The target is a bacterial thioesterase superfamily protein: MDNDFEIINRHLVVSKDLNFYGNLHGGVMLLWIDEAGYLYAVEKIGYANLVTVSLENVRFQNPARNGDAVVVQGRIKTVGRSSLTIQTRALVRDPEGPREIITCDITYVCLKDGKPFSYFKSPDYLQRAK

The starting nanobody, numbered sequentially along its chain, is: EVQLLESGGGEVQPGGSLRLSCAASGFTISDAMSSWYRQAPGKQREWVSVIIEDGRTFYAESVKGRFTISRDNAKNTLYLQMSSLRAEDTAVYYCTSDIETSENPTEDDEYWGQGTLVTVKP

This is the structural model for those sequences.
């Protein structure tokens, strides 16, 4: 198992989140993934002007249902000079073990004046080094 | 021509230590942002650590406190000192270097070694 995933946040699935079949709407799950990935990237970089440039390897594995507590997790997959790729996943803890809802790789690019910018050169980023 | 050659992999018991080396040629190691990545069997490749040109280092959460990235500019070599090794650290380890070719960070040259296997016995 991938023990290096960090918990980013949690969402309770409620009635407004469901599609016709009573499952968590795929679009809502993607929204939660995108928000979590952004927050994780900002926390790791210390620089907030990030744009999502790609979502890759998006796989819906199992449904989530009303009342499920969805845990969104992430880890760094690739570190570039202006980019960061976050491997994300969402799961529900069932009695028989974790049920994986979605996996997705999200790449963010750091911008300054509308152009890619190395986040290692950002003044805000300097406070992250130890 | 740019080359990166990893060495130092091998078998180790849990809790043990290894030092990986990555000999660089064709460029000066201190002019590059250099990283270690790893790929366990059946898993996606994942970032381990980076050292940037000014010497600052950063680590994946799973290895913080156990692994140390460094370089020796006189030997033009990147290192990864691994300690307190665990079974989940078993992987092929790759070194990489990103050589900035312009002020635009999307125009960098990126080079990869062929990898060295680290096996932590169960």
């Amino acid at each position: 198992m991938d023990n290096d995933f960090e918990i980013i946040n949690r969402h309770l699935v409620v009635s407004k989140d469901l599609n016709f079949y009573g499952n968590l709407h795929g679009g809502v799950m993607l929204l939660w993934i995108d928000e979590a990935g952004y927050l994780y990237a900002v926390e790791k970089i210390g620089y907030a002007n990030l744009v999502t440039v790609s979502l890759e390897n998006v796989r819906f594995q199992n449904p989530a249902r009303n009342g499920d507590a969805v845990v969104v997790q992430g880890r760094i997959k690739t570190v570039g000079r202006s980019s960061l790729t976050i491997q994300t996943r969402a799961l529900v803890r069932d009695p028989e073990g974790p049920r994986e809802i979605i996996t997705c790789d999200i790449t963010y690019v750091c911008l300054k004046d509308g152009k890619p910018f190395s986040y290692f050169k950002s003044p805000d980023y300097l406070q992250r080094a130890k | 021509e740019v080359q990166l050659l990893e060495s130092g992999g091998g078998e180790v018991q849990p809790g043990g230590s290894l030092r990986l080396s990555c000999a660089a040629s064709g460029f000066t190691i201190s002019d590059a942002m250099s990283s270690w990545y790893r790929q366990a069997p059946g898993k996606q490749r994942e970032w381990v650590s980076v050292i940037i040109e000014d010497g600052r280092t950063f680590y994946a959460e799973s290895v913080k406190g156990r692994f140390t990235i460094s370089r020796d500019n006189a030997k033009n070599t990147l290192y990864l000192q691994m300690s307190s090794l665990r079974a989940e650290d078993t992987a092929v380890y790759y070194c990489t270097s990103d050589i900035e070719t312009s002020e635009n960070p999307t125009e960098d040259d990126e080079y990869w070694g062929q990898g060295t296997l680290v096996t932590v016995k169960p």

All structures and binding effects described here are computed predictions, and none has been measured.

## Variant 1: one mutation per CDR

M33->L/T57->Y/E100->L scores far below the starting design, which stays the incumbent. Binder M33 in CDR1 originally rests against target G80, R81 and F120, while E100 in CDR3 forms salt bridges with target R81 and K121. T57 in CDR2 has no stable partner. Leucine cannot replace glutamate's charge pairing, but the variant cannot be placed reliably on the target, so the cause of the drop remains open.

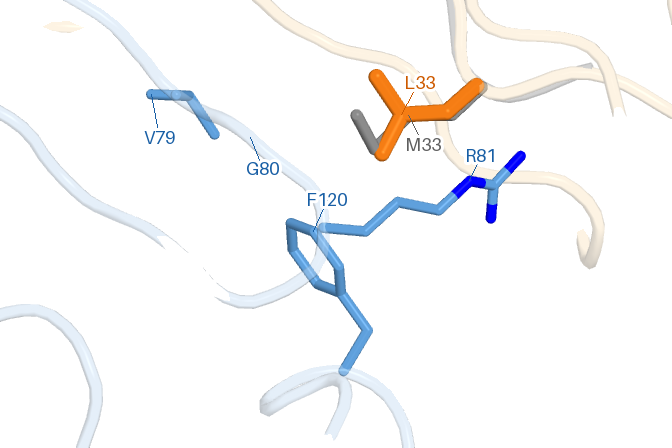
M33->L laid onto the earlier pose, with the old side chain gray, the new one orange, and target V79, G80, R81 and F120 blue. These views use one predicted model apiece and draw its polar contacts as dashes; the text follows the consensus of the predictions, so the two can differ.

## Variant 2: polar aromatics

The predicted effect of F58->H/E100->Y/T106->Y is negative. F58 in CDR2 lies against target F120, Y125, R128 and A129, whereas histidine keeps only Y125, adding a hydrogen bond to it. In CDR3, Y100 gives up the salt bridges and merely grazes target R81, and Y106 meets target P116 as threonine did. Reduced nonpolar coverage and lost charge pairing could both contribute.

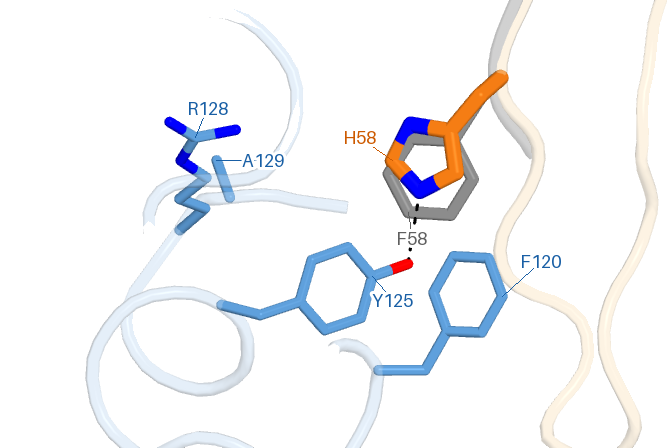
F58->H beside target F120, Y125, R128 and A129.

## Variant 3: charged positions in CDR2 and CDR3

E53->Q/R56->I/D98->E is predicted to be severely damaging. Binder Q53 still touches target R81 but cannot form a salt bridge. I56 loses arginine's hydrogen bond to the target F120 backbone and meets target V53 instead. Binder E98 keeps its charge, yet leaves R81 for a hydrogen bond to target S118. The nanobody docks differently, so these new contacts probably reflect the relocation as much as local chemistry.

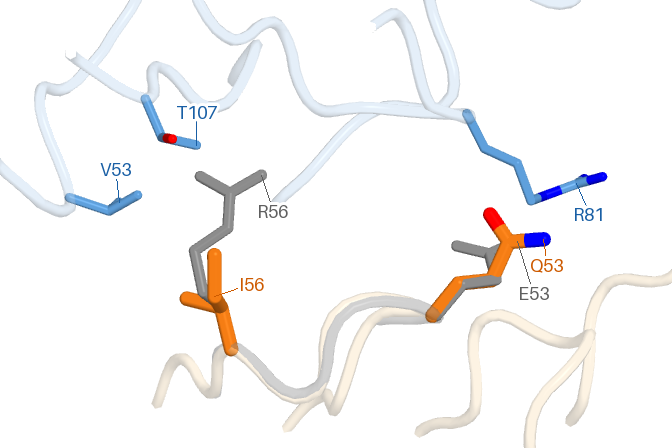
R56->I and E53->Q near target V53, R81 and T107, with the old binder laid onto the new pose.

## Variant 4: like-charge swaps and a tyrosine

E53->D/R56->K/P105->Y scores far below the incumbent. Binder D53 preserves the salt bridge to target R81, but K56 loses the bond to the target F120 backbone. In CDR3, P105 sits against target R81, S82 and P116, while tyrosine contacts target V109 and P116. The salt bridges of binder E100 also disappear, suggesting that exchanging a rigid proline for a bulky ring may disturb the loop.

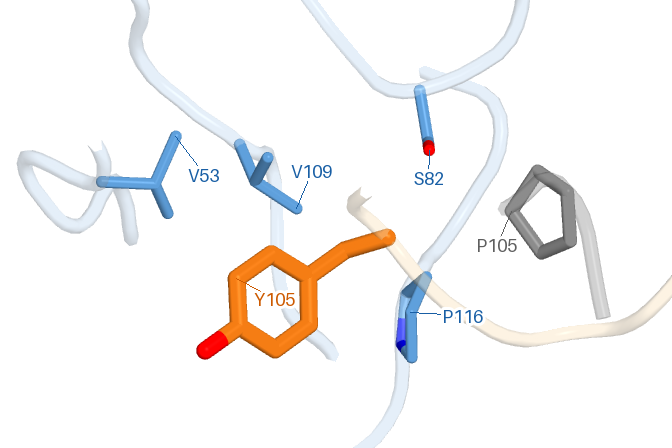
P105->Y near target V53, S82, V109 and P116, with the old binder laid onto the new pose.

## Variant 5: polar side chains

For M33->S/F58->D/E100->Q, the predicted effect is strongly negative. The mutations strip away hydrophobic side chains that touch target F120 and neutralize a partner of target R81 and K121. No dependable binding arrangement emerges, so there are no new contacts to inspect. Serine and aspartate would plausibly make poor cover for a phenyl ring.

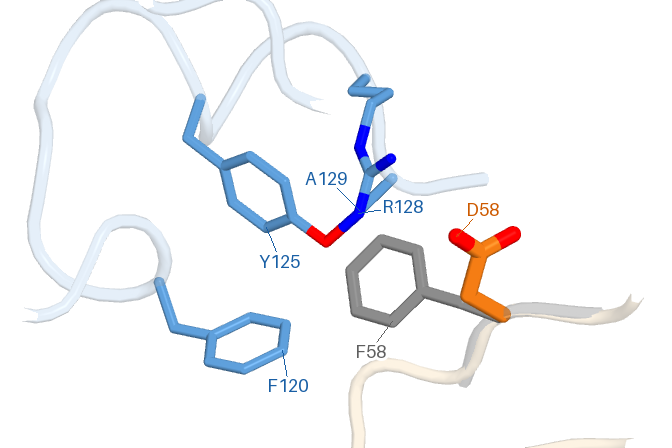
F58->D laid onto the earlier pose, beside target F120, Y125, R128 and A129.

## Variant 6: positions 33 and 98

M33->L/D98->R scores below the incumbent. Binder L33 retains target R81 and F120 but lets go of G80. Binder R98 contacts that glycine and keeps its backbone hydrogen bond to R81, although reversing the charge removes the salt bridge. In the framework, Q44 loses its hydrogen bond to target K77. In this background, the new packing apparently does not make up for the losses.

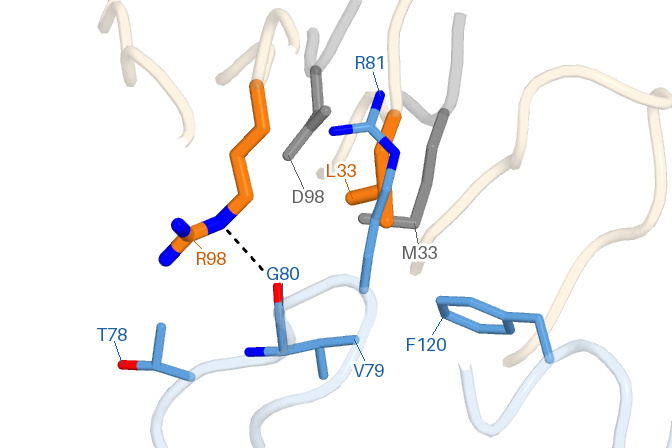
M33->L and D98->R with target T78, V79, G80, R81 and F120.

## Variant 7: larger rings

I52->F/F58->W/E100->W is predicted to be damaging. In CDR2, F52 adds target V79 and Y119 to isoleucine's contact with F120, and W58 moves over to target K44, I45, I76, V79 and Y119. Binder W100 trades its salt bridges for packing against target R81 and S118. The pose shifts, and framework salt bridges to target D2 and R75 break. The rings find plenty to touch, but accommodating them may disrupt the fit elsewhere.

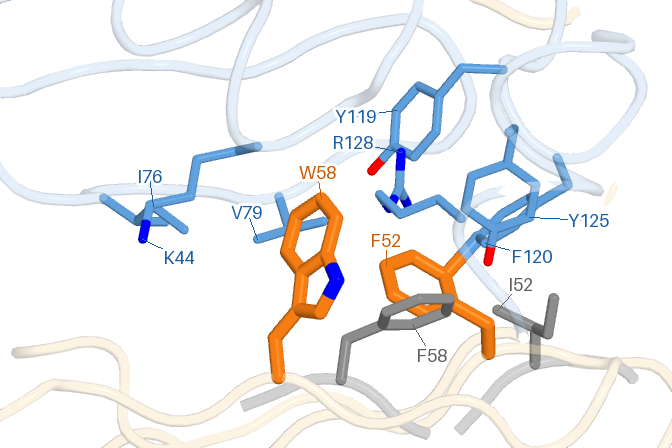
F58->W and I52->F among target K44, I76, V79, Y119, F120, Y125 and R128.

## Variant 8: serines and a methionine

I52->S/F58->M/T106->S scores above the starting design and becomes the incumbent. Binder S52 still touches target F120. M58 keeps target F120 and Y125 and exchanges R128 and A129 for V79, while binder S106 loses steady contact with target P116.

The pose shifts, bringing binder V50 against target V79 and F120, and binder R56 against target L126. Hydrogen bonds to target K77 and the salt bridge to K121 are lost. A smaller residue at 52 and a flexible one at 58 may let CDR2 settle onto the hydrophobic surface, though no single mutation can be credited.

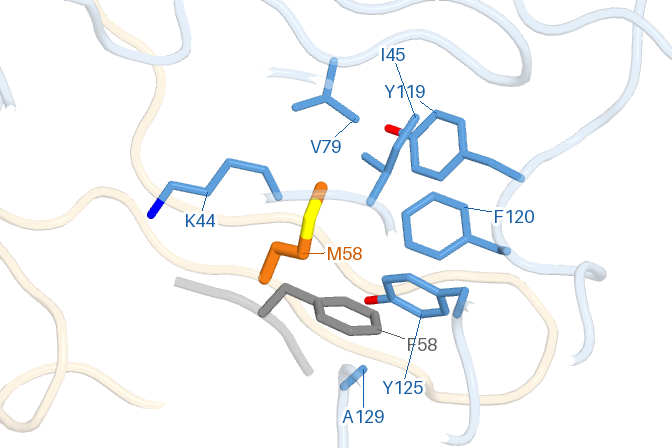
F58->M among target K44, I45, V79, Y119, F120, Y125 and A129.

## Variant 9: positions 33, 56 and 98

The predicted effect of M33->L/R56->K/D98->R is positive, and all three mutations carry forward. Binder L33 matches methionine's contacts with target G80, R81 and F120. K56 likewise preserves the packing against target F120, Y125 and L126 and the bond to the F120 backbone. Binder R98 gives up aspartate's bonds to target R81 and leans against G80.

These contacts do not explain the gain. The same mutations at 33 and 98 are unfavorable in variant 6, so the difference presumably comes from K56, the background inherited from variant 8, or both.

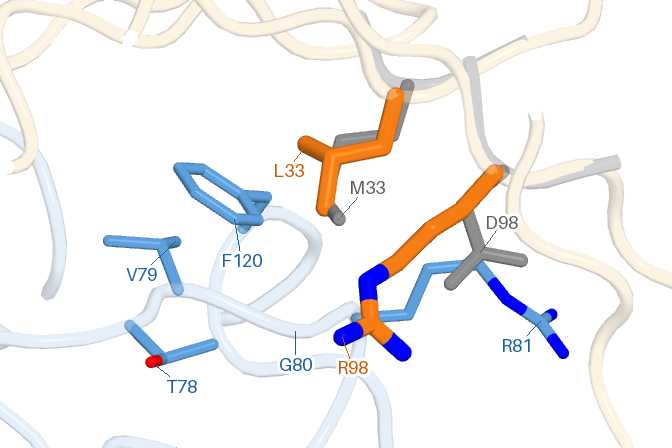
M33->L and D98->R beside target T78, V79, G80, R81 and F120.

## Variant 10: positions 33, 52 and 108

L33->M/S52->T/D108->P scores far below the new incumbent. Proline removes the salt bridge between CDR3 residue D108 and target R81. Binder T52 still meets target F120, but M33, V50 and K56 no longer do. The charge pairing and the hydrophobic patch deteriorate together, and either could account for the drop.

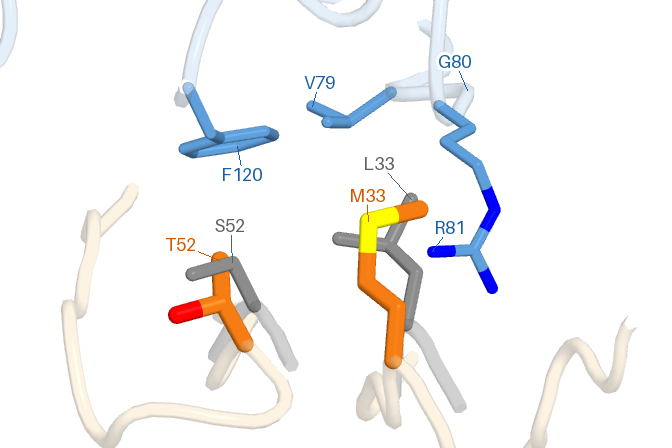
L33->M and S52->T with target V79, G80, R81 and F120.

## Variant 11: positions 58, 100 and 108

M58->F/E100->P/D108->G is predicted to be highly damaging. In the incumbent, M58 touches target V79, F120 and Y125, while E100 and D108 engage target R81. The variant yields no trustworthy pose for comparison. Phenylalanine at 58 supports an interface in the starting design, so suspicion falls more on CDR3, where proline restricts the backbone and glycine removes the acid paired with R81.

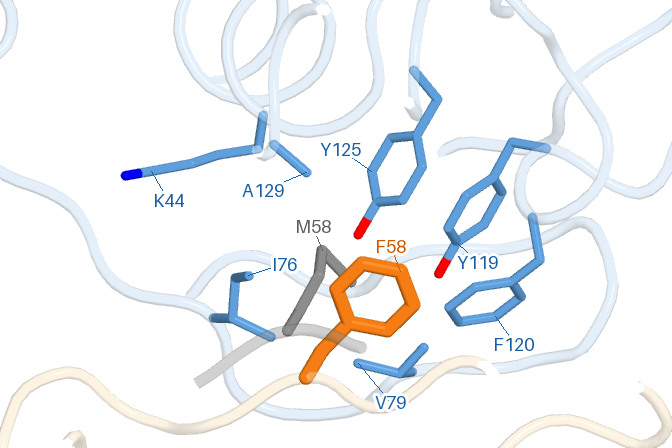
M58->F with target K44, I76, V79, Y119, F120, Y125 and A129.

## Variant 12: rearranging CDR3 charge

I99->D/E100->L/D108->L has a large negative predicted effect. Binder D99 gains a backbone hydrogen bond to target R81, which isoleucine only brushes, and L100 stays against that arginine. L108 loses the salt bridge, and binder K56 and T57 lose contacts around target Y125. Every variant that replaces D108 fares much worse, which suggests this acid matters, although it never changes alone.

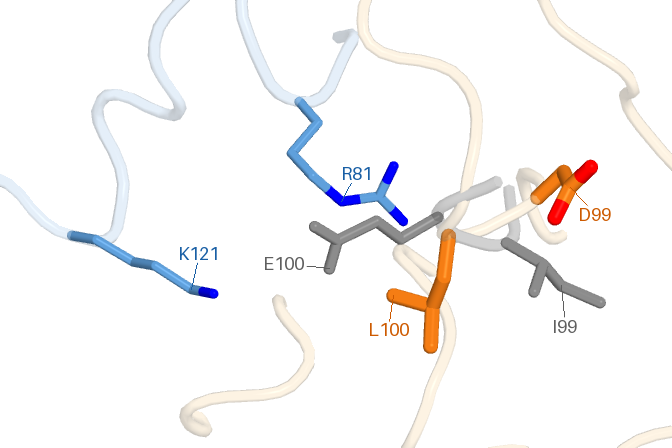
E100->L and I99->D near target R81 and K121.

## Variant 13: tryptophans in CDR3

R98->W/I99->E/E100->W scores far below the incumbent. Where binder R98 packs against target G80, tryptophan only skims V79, G80 and R81. Binder E99 has no lasting contact, and W100 simply maintains the packing against target R81. The extra bulk appears to buy little, but these modest contact changes leave the size of the drop unexplained.

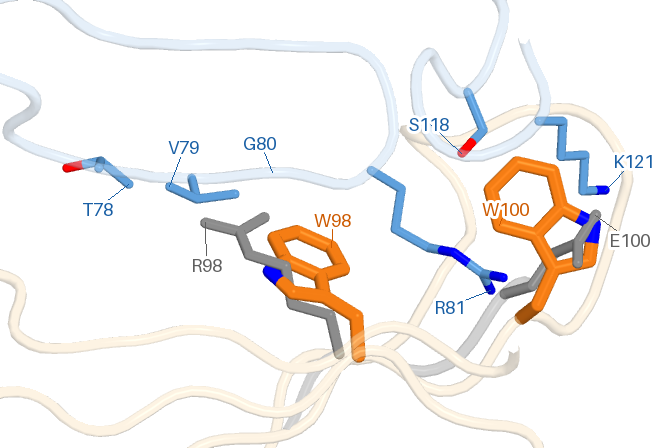
R98->W and E100->W with target T78, V79, G80, R81, S118 and K121.

## Variant 14: leucines and a longer acid

M58->L/E100->L/D109->E is predicted to be tolerated, scoring about level with the incumbent, which stays. Binder L58 only lightly touches target K44, I45 and Y125, in place of methionine's fuller packing. L100 lies against target R81 as glutamate does, and CDR3 position 109 has no stable partner with either acid. The mutations may each be neutral, or their effects may cancel.

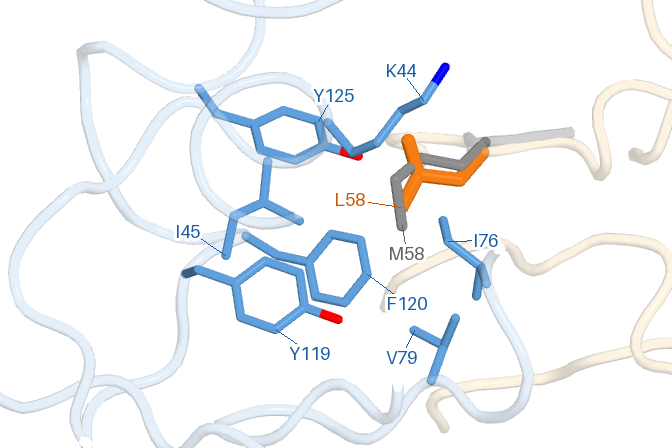
M58->L among target K44, I45, I76, V79, Y119, F120 and Y125.

## Variant 15: positions 58, 99 and 101

With M58->D/I99->V/T101->K, the predicted effect is negative. Binder D58 gives up the packing against target V79, F120 and Y125 for glancing contact with I76 and Y125. Neither V99 nor K101 in CDR3 holds a target contact. The likeliest problem is a short, charged side chain facing a largely nonpolar surface, where little repays the cost of shedding water.

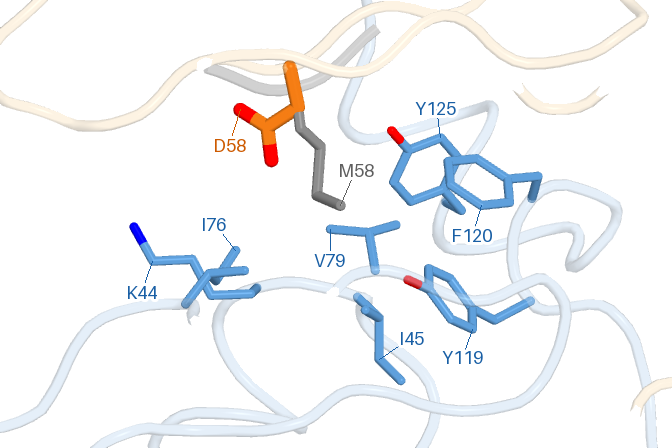
M58->D among target K44, I45, I76, V79, Y119, F120 and Y125.

## Variant 16: neutralizing CDR3 acids

E100->L/D109->T is predicted to be advantageous and becomes the incumbent. Binder L100 keeps the packing against target R81, and position 109 still has no steady partner. The contact changes lie elsewhere: binder P105 gains target R81 and F117, and S106 gains target P116. Meanwhile, binder Y37 and M58 lose target V79, and V50 loses target F120.

Leucine suits the aliphatic stem of an arginine, and E100 no longer has a salt bridge to sacrifice. Still, variant 14 includes L100 without a net gain, so the benefit may depend on T109 reseating the loop or on keeping M58.

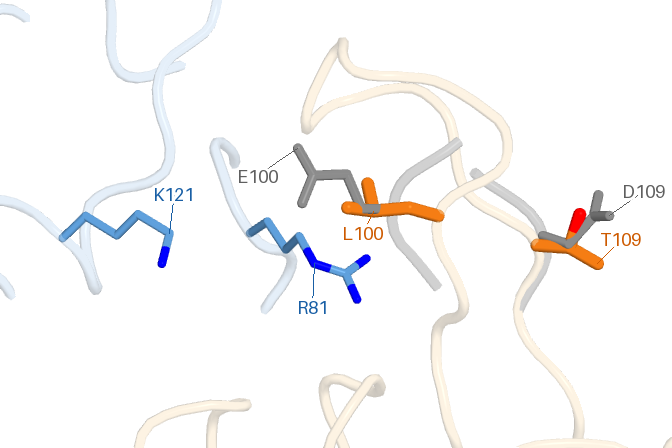
E100->L and D109->T with target R81 and K121.

## Variant 17: positions 50, 54 and 99

V50->G/D54->L/I99->L scores far below the incumbent. Beforehand, V50 in CDR2 rests on target V79, D54 has no stable contact, and I99 just reaches target R81. The variant's placement is too uncertain to interpret. Glycine could leave a cavity and loosen the binder's strand, but the other mutations cannot be excluded.

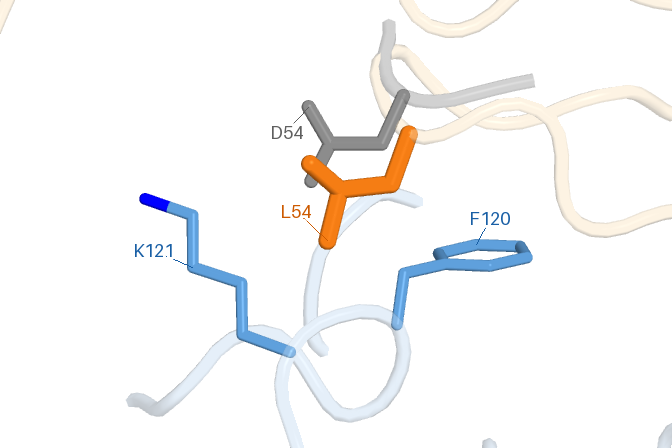
D54->L with target F120 and K121.

## The resulting design

The best design is variant 16, which scores far above the start and carries M33->L/I52->S/R56->K/F58->M/D98->R/E100->L/T106->S/D109->T.

Its sequence is: EVQLLESGGGEVQPGGSLRLSCAASGFTISDALSSWYRQAPGKQREWVSVISEDGKTMYAESVKGRFTISRDNAKNTLYLQMSSLRAEDTAVYYCTSRILTSENPSEDTEYWGQGTLVTVKP

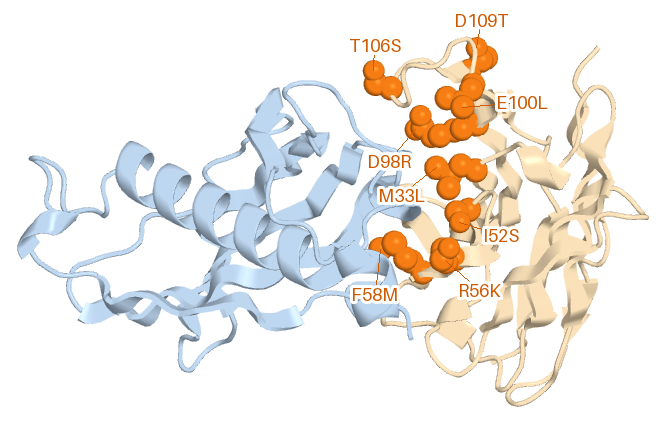
The final complex, with the target pale blue, the binder pale orange and the side chains that differ from the start as orange spheres.

## What this target wants

The predictions favor compact or flexible side chains over the hydrophobic surface formed by target V79, F120, Y125 and L126. In the confidently modelled final interface, binder L33, W47, V50 and M58 cover it, together with a small S52 and the long chain of K56. Methionine is the favored choice at 58, with leucine tolerated in one combination.

Target R81 is the other focus. The predictions favor acids at binder 53 and 108 to pair with its charge, and nonpolar packing from L33, L100 and P105, the last also reaching target P116 and F117. Not every nearby acid is needed, since those at binder 98 and 100 can go in a suitable background. Framework E46 and E61 add salt bridges to target R75 and K44, though no mutation tests them.

The predictions argue against aspartate at binder 58, glycine at 50, replacing P105 or D108, and crowding large aromatics into 52, 58, 98 and 100. These preferences all come from combined mutations, so they are best rechecked whenever neighboring residues or the pose change.